Antibody variants against a DUF5348 protein

The target is a DUF5348 domain-containing protein from Eubacteriales. Its sequence is: MKLGLCAEDAVTHNLTVVWTGLDAGELKEGEQLEIQVAGHWIEVELERDPDGGWSWRDLETGWSLKRTDVAPVSVRKIDA

The site is a largely hydrophobic patch of strands and adjoining loops. The binder is an antibody Fv, with each chain numbered sequentially, and starts as: VH: QITLKESGPTLVKPTQTLTLTCTFSGFSLSTGGEEDSWIRQPPGKALEWLASIFGKDLKSYNPSLKSRLTVTKDTSKNQVVLTMTNMDPVDTATYYCARRLGTKSSYWGQGTLVTVSS VL: DIQMTQSPSSLSTSVGDRVTITCRASQDIDGWLAWYQQKPGKAPKLLIYDADNLASGVASRFSGSGSGTDFTFTISSLQPEDVATYFCQQVDAFTSTFGQGTKLEIK

Predicted complex (target, then binder):
Amino acid sequence: MKLGLCAEDAVTHNLTVVWTGLDAGELKEGEQLEIQVAGHWIEVELERDPDGGWSWRDLETGWSLKRTDVAPVSVRKIDA
Amino acid sequence: QITLKESGPTLVKPTQTLTLTCTFSGFSLSTGGEEDSWIRQPPGKALEWLASIFGKDLKSYNPSLKSRLTVTKDTSKNQVVLTMTNMDPVDTATYYCARRLGTKSSYWGQGTLVTVSS
Amino acid sequence: DIQMTQSPSSLSTSVGDRVTITCRASQDIDGWLAWYQQKPGKAPKLLIYDADNLASGVASRFSGSGSGTDFTFTISSLQPEDVATYFCQQVDAFTSTFGQGTKLEIK
């Protein structure tokens, strides 16, 4: 299982991620991955909002979640 | 050569807040993938991970201690700071800071003994 | 939360003997495990990374093996300078945990 920890950079506002093994990177618009919400893993696509913010679109329901939390979110890759 | 040194009080009274500083010196690779950690060890006992900062500001905390811990990093001063609230005699331990650069490299400070006593 | 169970808690054996120490993870951590040596009054020293890779400058008598949940650390021929406490650390999750340690002594 390949885990990551993701948060918004306070200066650039890009979504930064560190993966197990200490590989660092940034998430890009349209990227598909799983995020952990309330103890559950959901498949999402990263969206750039019209106002310049970020949202997670749930791939099963189509529902979008605004990126409003300041705490890091746990992520994991969907096997490519 | 990268060296780390812990500094701060060595004697703290119960209920007080402990603040420890880790200062890095020597060549330092700042790639965004480094992990800076605080680990403690009570005399004669196991190591206990407290908190880490990954890169600039991604933080993770020991869940059993999370409400008492804050870790911050100041890259301009080459420092990582741990704050631990409401100290108790059971928190008496040697406190280490450490840096991982990928999985292959692990650098540790010498440790500082913090005694919590009335 | 990933628990690391290390055994034995202590071990006393002779110079030249083969030493085996085990760690078991409470869940699959793939190969994201490190082994450390700690001598009294000193910080831990990394011996093995990624379960089975020898760290730079570490003697070849030290080795590691395993993946998933069961991991083994071996000293092929114990030397007097190997008297120390040995720890495993899981580094798969971002909430790292250590085994409780194994004190190694010479008879």
């Amino acid at each position: 299982m390949k885990l990551g920890l993701c948060a918004e950079d306070a200066v650039t506002h890009n979504l930064t991620v560190v993966w197990t093994g200490l590989d660092a990177g940034e998430l890009k618009e349209g990227e598909q991955l799983e995020i952990q919400v309330a103890g559950h893993w959901i498949e999402v696509e990263l969206e750039r909002d019209p106002d310049g913010g970020w949202s997670w679109r749930d791939l099963e329901t189509g529902w979008s979640l605004k990126r409003t939390d300041v705490a890091p979110v746990s992520v994991r890759k969907i096997d490519a | 050569q990268i060296t780390l040194k812990e500094s701060g009080p060595t004697l703290v009274k119960p209920t007080q807040t402990l603040t420890l500083t880790c200062t890095f010196s020597g060549f330092s690779l700042s790639t965004g993938g480094e992990e800076d950690s605080w680990i403690r060890q009570p005399p004669g006992k196991a190591l206990e991970w407290l908190a880490s900062i990954f890169g600039k500001d991604l933080k993770s905390y020991n869940p059993s201690l999370k409400s008492r811990l804050t870790v911050t990093k100041d890259t301009s001063k080459n420092q990582v700071v741990l704050t631990m609230t409401n100290m108790d005699p059971v928190d008496t331990a040697t406190y280490y800071c450490a840096r991982r650069l990928g999985t292959k490299s692990s650098y540790w400070g010498q440790g500082t003994l913090v005694t919590v006593s009335s | 939360d990933i628990q690391m169970t290390q055994s034995p808690s202590s071990l006393s054996t002779s110079v030249g003997d083969r030493v085996t120490i085990t760690c078991r993870a409470s869940q699959d951590i793939d190969g994201w495990l490190a082994w450390y040596q700690q001598k009294p009054g000193k910080a831990p020293k990394l011996l093995i990374y990624d379960a089975d890779n020898l760290a730079s400058g570490v003697a070849s008598r030290f080795s590691g093996s395993g993946s998933g949940t069961d991991f083994t650390f071996t000293i092929s021929s114990l030397q007097p300078e190997d008297v120390a406490t040995y720890f495993c650390q899981q580094v798969d999750a971002f909430t790292s945990t250590f085994g409780q340690g194994t004190k190694l002594e010479i008879k």

Target L5, V18 and L22 lie in the strands, while M1 to L3, T20 and G21 lie in loops. All structures and outcomes here are computed predictions, and no binding has been measured.

Q: What does heavy L58I, in CDR-H2, do?

A: It comes out ahead in the prediction and becomes the current lead. Both side chains touch target L5, V18 and P72, but isoleucine trades A7 for T16 and V17. Branching nearer the backbone may fit this strand better.

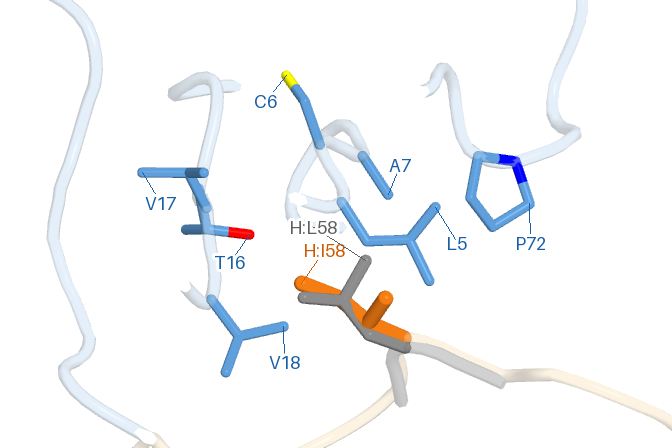
Heavy L58I near target L5, T16, V17 and V18, with the old side chain gray, the new one orange and the target blue. The close-ups each come from a single predicted structure, whose polar contacts are dashed; only those that persist from model to model count as bonds in the text.

Q: How does heavy G33M/F54V/K59V, spanning CDR-H1 and CDR-H2, fare?

A: It is expected to be a much weaker binder. In the current lead, heavy F54 rests on target V18 and L22, while heavy G33 and K59 only graze the site. The candidate cannot be placed reliably, so its contacts single out no culprit.

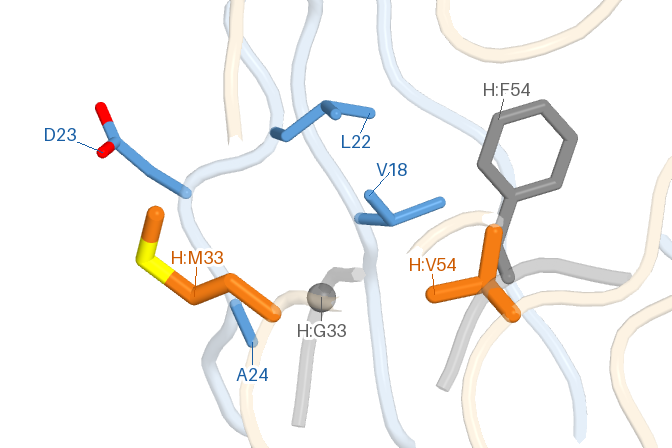
Heavy G33M/F54V overlaid on the earlier design's pose, near target V18, L22 and A24.

Q: What about heavy F54M alone?

A: It comes out behind in the prediction. Methionine still reaches target V18 and L22, but a flexible chain may cover them less well than a flat ring. Elsewhere, heavy T103 loses target G21, and heavy K56 gains packing against target D9.

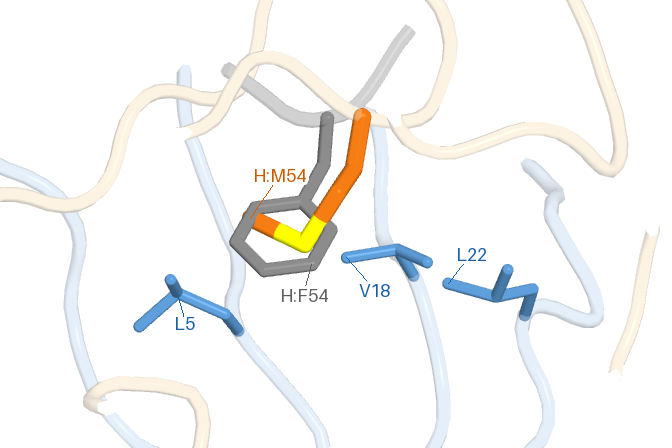
Heavy F54M beside target L5, V18 and L22.

Q: What follows from heavy G55V, in CDR-H2?

A: The prediction is about level, and the change is not kept. Valine meets target V18 where glycine has no lasting contact, but that hydrophobic touch apparently adds little alone.

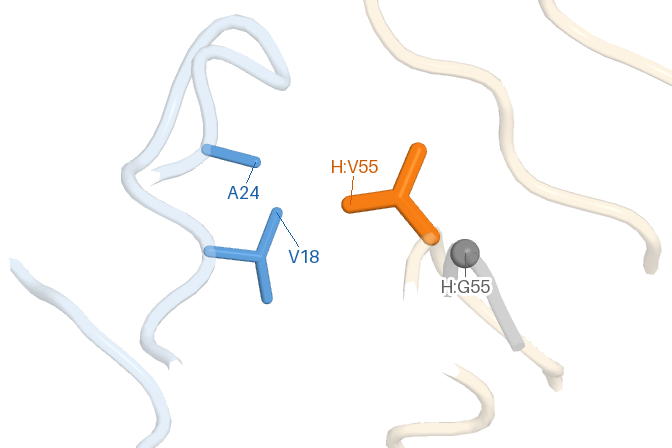
Heavy G55V beside target V18 and A24.

Q: How does heavy S105K, in CDR-H3, do with light W32Y, in CDR-L1?

A: This candidate is expected to be a weaker binder. Light W32 covers target T20 and G21, whereas the smaller tyrosine keeps only T20. Heavy 105 has no steady contact either way, so the ring is the likelier cause, though neither change is tested alone.

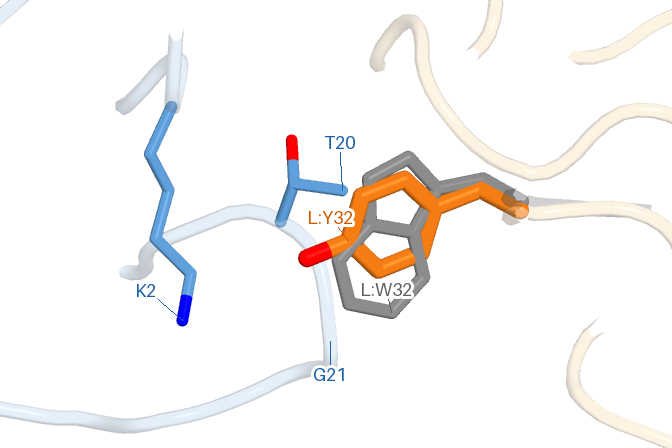
Light W32Y with target K2, T20 and G21.

Q: What happens with heavy R100W, in CDR-H3?

A: It falls far behind in the prediction. Arginine lies against target L22, and with tryptophan no dependable binding arrangement emerges. A broad, rigid ring may not fit where the slender arginine does.

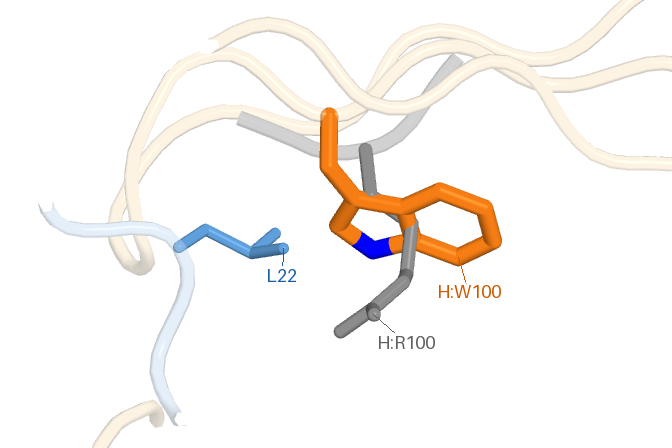
Heavy R100W next to target L22.

Q: And light F94I, in CDR-L3?

A: A much weaker binder is expected. Phenylalanine spans target L3, G4, L5, V18 and W19. Isoleucine keeps L3 and G4 and picks up S74 but loses the rest, suggesting that shape matters here as well as hydrophobicity.

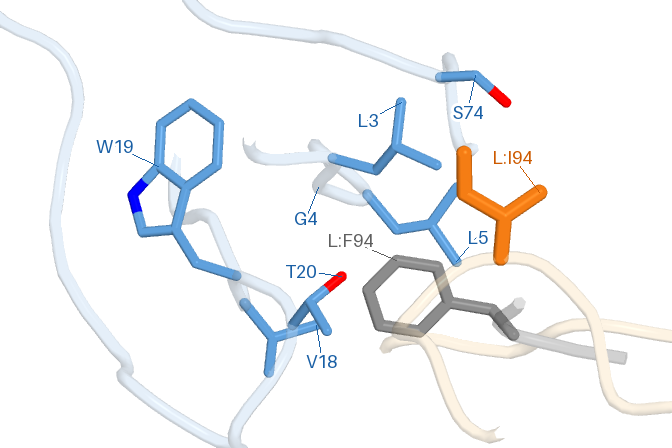
Light F94I among target L3, G4, L5, V18, W19 and S74.

Q: What if heavy F54W accompanies light F94I?

A: The pair comes out far behind in the prediction. Both phenylalanines that meet target V18 are replaced, and the binder's placement becomes uncertain. Light F94I is already costly alone, so the tryptophan's share is unknown.

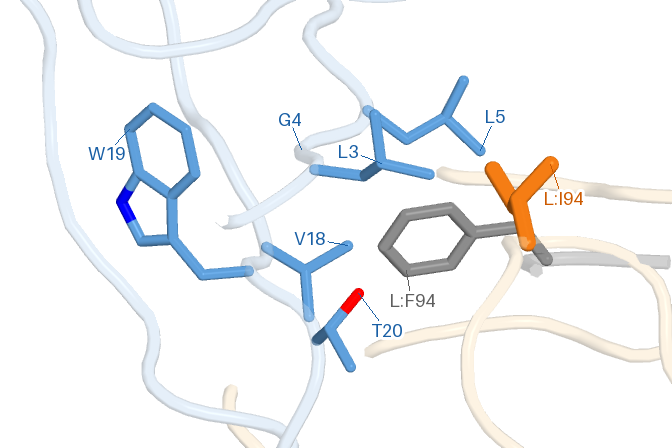
Light F94I overlaid on the earlier design's pose, near target L3, L5, V18 and W19.

Q: How does heavy G33R fare with light F94H?

A: It is expected to bind much more weakly, and no trustworthy complex is modelled. Arginine could crowd target V18, L22 and A24, which glycine only skims, while polar histidine may suit phenylalanine's hydrophobic patch poorly. Either or both could be responsible.

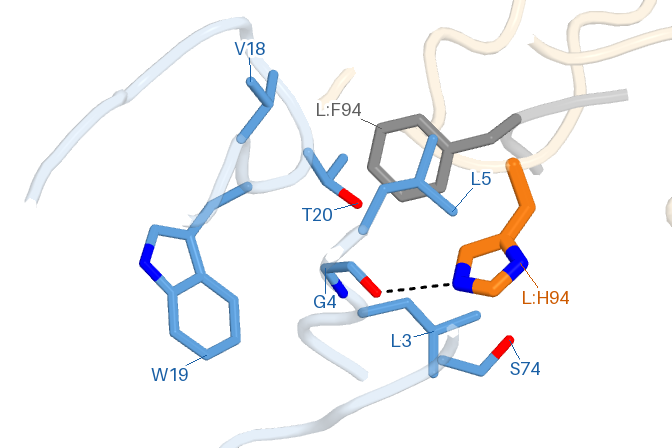
Light F94H among target L3, L5, V18 and W19.

Q: What comes of heavy T31V/I58L/S60V, in CDR-H1 and CDR-H2?

A: It lands far behind in the prediction. Leucine at heavy 58 touches target A7 and V18, giving up L5, T16, V17 and P72. Heavy 31 loses a faint contact with target A24, and heavy 60 still brushes target L5. Undoing L58I probably contributes, but may not explain the whole drop.

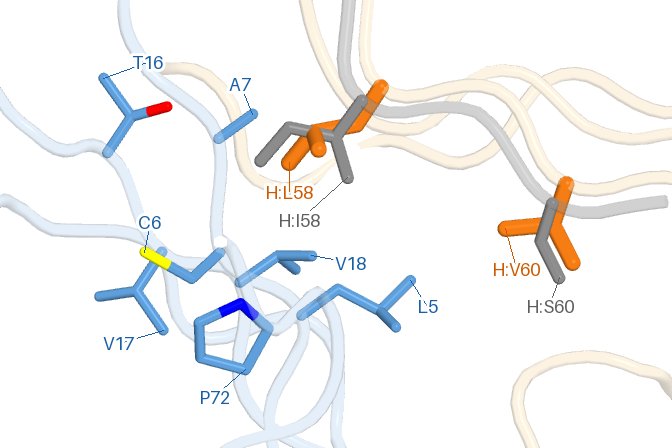
Heavy I58L/S60V near target L5, A7, V18 and P72.

Q: What about heavy G55V with light D92Y, in CDR-L3?

A: This is expected to be a stronger binder, and both changes enter the current lead. Light 92 keeps its backbone hydrogen bond to target T20, and its new ring lies against K2 and L3. Heavy V55 meets target V18, heavy K56 gains target T16, and light W32 gains target K2. Since G55V alone is neutral, the tyrosine probably drives the gain, perhaps with the valine's help.

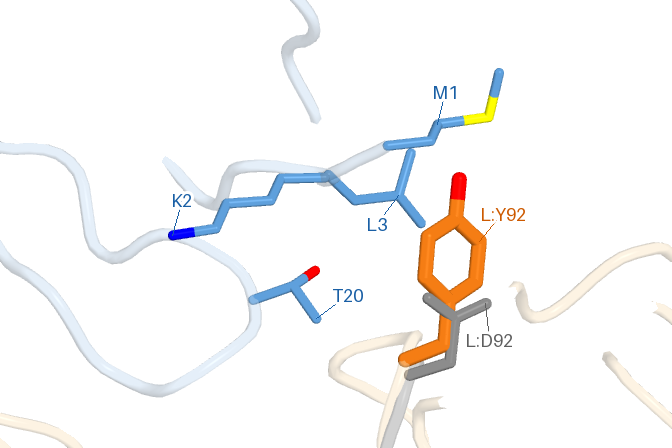
Light D92Y with target M1, K2, L3 and T20.

Q: What does light D30Y, in CDR-L1, do?

A: Predicted binding is about the same, so the current lead stays. A hydrogen bond to the backbone of target M1 gives way to packing against that residue, and light Y92 adds packing against target T20. The exchange seems roughly even.

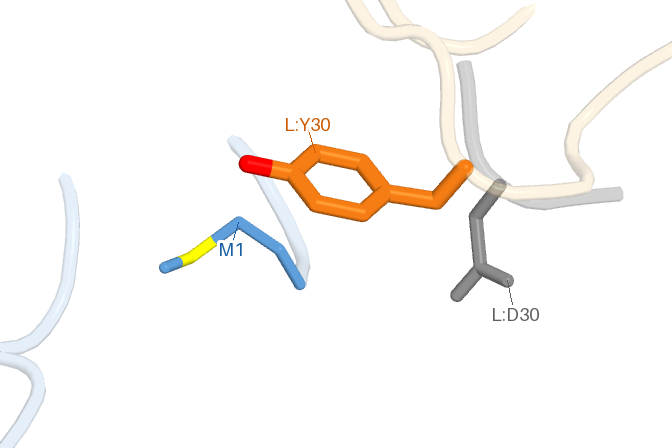
Light D30Y next to target M1.

Q: How does light F94W fare?

A: It comes out behind in the prediction. Tryptophan holds target L3, G4 and L5 but loses V18 and W19, although light D28 and D30 now lean on target M1. The larger ring apparently cannot settle across both strands.

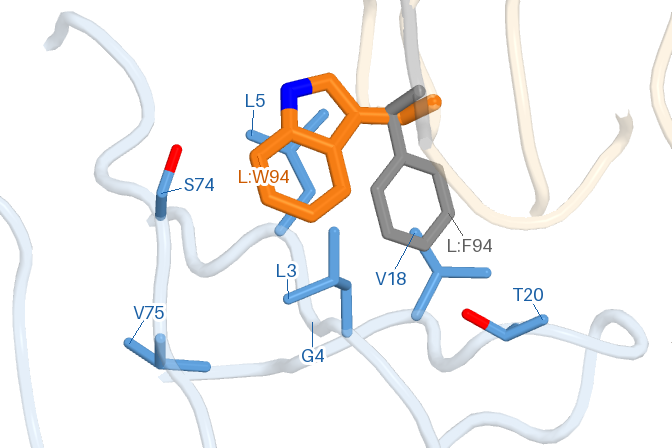
Light F94W among target L3, G4, L5 and V18.

Q: And heavy T103Q, in CDR-H3?

A: It roughly ties in the prediction and is set aside. Threonine grazes target G21, and glutamine grazes L22 as well. Light Y92 gains a hydrogen bond to the backbone of target M1, with no evident benefit.

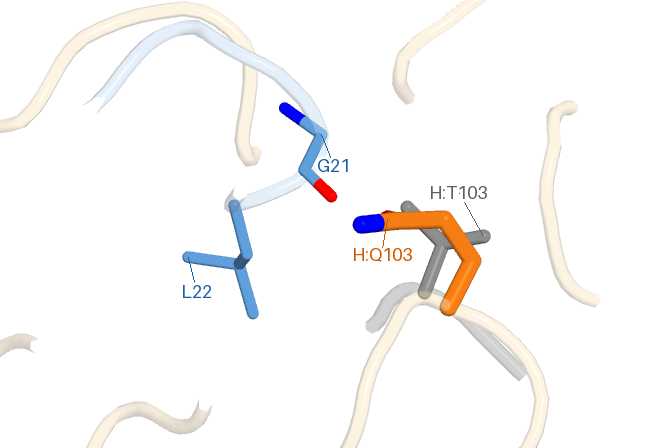
Heavy T103Q beside target G21 and L22.

Q: What happens with heavy R100P?

A: It is expected to be a weaker binder. Proline loses arginine's contact with target L22, probably because it is too short, and may also constrain the loop. Light Y92 again gains its bond to target M1, which does not compensate.

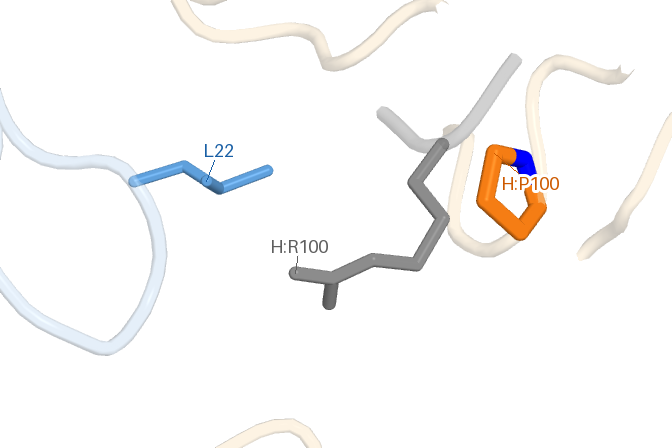
Heavy R100P with target L22.

Q: What comes of heavy T31D/V55L/T103G, across the heavy CDRs?

A: It comes out ahead in the prediction and becomes the current lead. The longer leucine keeps target V18 and reaches A24. Heavy 31 still has no steady contact, and heavy G103 skims target L22 as well as G21. Heavy G33 gains a backbone-to-backbone hydrogen bond with target L22, and light Y92 bonds to target M1, while heavy K56 loses target T16. Wider hydrophobic cover and a more pliable CDR-H3 may help, but no change is isolated.

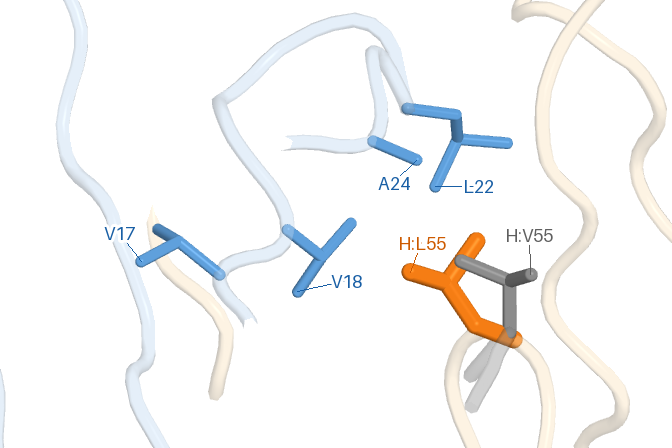
Heavy V55L near target V17, V18, L22 and A24.

Q: How does heavy F54Y do with light D30Y/Y92I?

A: It comes out behind in the prediction. Light I92 keeps the backbone bond to target T20 but loses M1 and L3, while light Y30 packs against target M1 and light W32 bonds to that residue's backbone. Heavy Y54 adds target L5, yet heavy L55 loses target V18 and heavy I58 loses target V17. D30Y is neutral in an earlier candidate, so the other changes are the likelier causes.

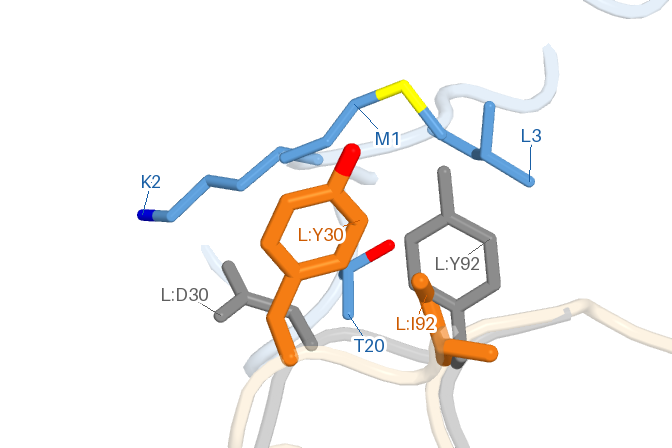
Light D30Y/Y92I with target M1, K2, L3 and T20.

The best design overall carries heavy T31D/G55L/L58I/T103G and light D92Y. It is expected to be a much stronger binder than the start, and its interface is modelled with confidence. Its sequence is: VH: QITLKESGPTLVKPTQTLTLTCTFSGFSLSDGGEEDSWIRQPPGKALEWLASIFLKDIKSYNPSLKSRLTVTKDTSKNQVVLTMTNMDPVDTATYYCARRLGGKSSYWGQGTLVTVSS VL: DIQMTQSPSSLSTSVGDRVTITCRASQDIDGWLAWYQQKPGKAPKLLIYDADNLASGVASRFSGSGSGTDFTFTISSLQPEDVATYFCQQVYAFTSTFGQGTKLEIK

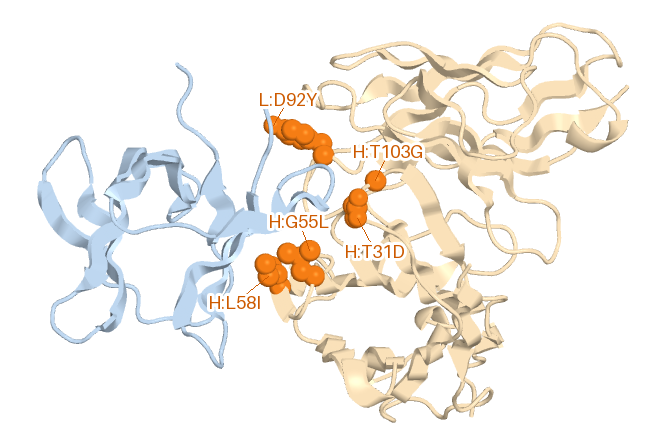
The whole final complex, with the target pale blue, the binder pale orange and side chains that differ from the start as orange spheres.

The predictions favor well-fitted hydrophobic cover over target L5, V18 and L22. That means phenylalanine at light 94 and heavy 54, isoleucine at heavy 58, and arginine at heavy 100 lying against target L22. Leucine at heavy 55 extends the cover to target A24, though its support comes from a combined change.

Around this core, they favor tyrosine at light 92 and probably tryptophan at light 32, linking the target's first residues to its T20 and G21 loop. The best design also keeps heavy E35 against target L22 and a salt bridge from heavy K56 to target D9.

They disfavor isoleucine or tryptophan at light 94, methionine at heavy 54, and tryptophan or proline at heavy 100. Large side chains at heavy 33 and histidine at light 94 also look risky, although they appear only in combinations. Extra contact at the rim, as at light 30 or heavy 103, is predicted to add little by itself.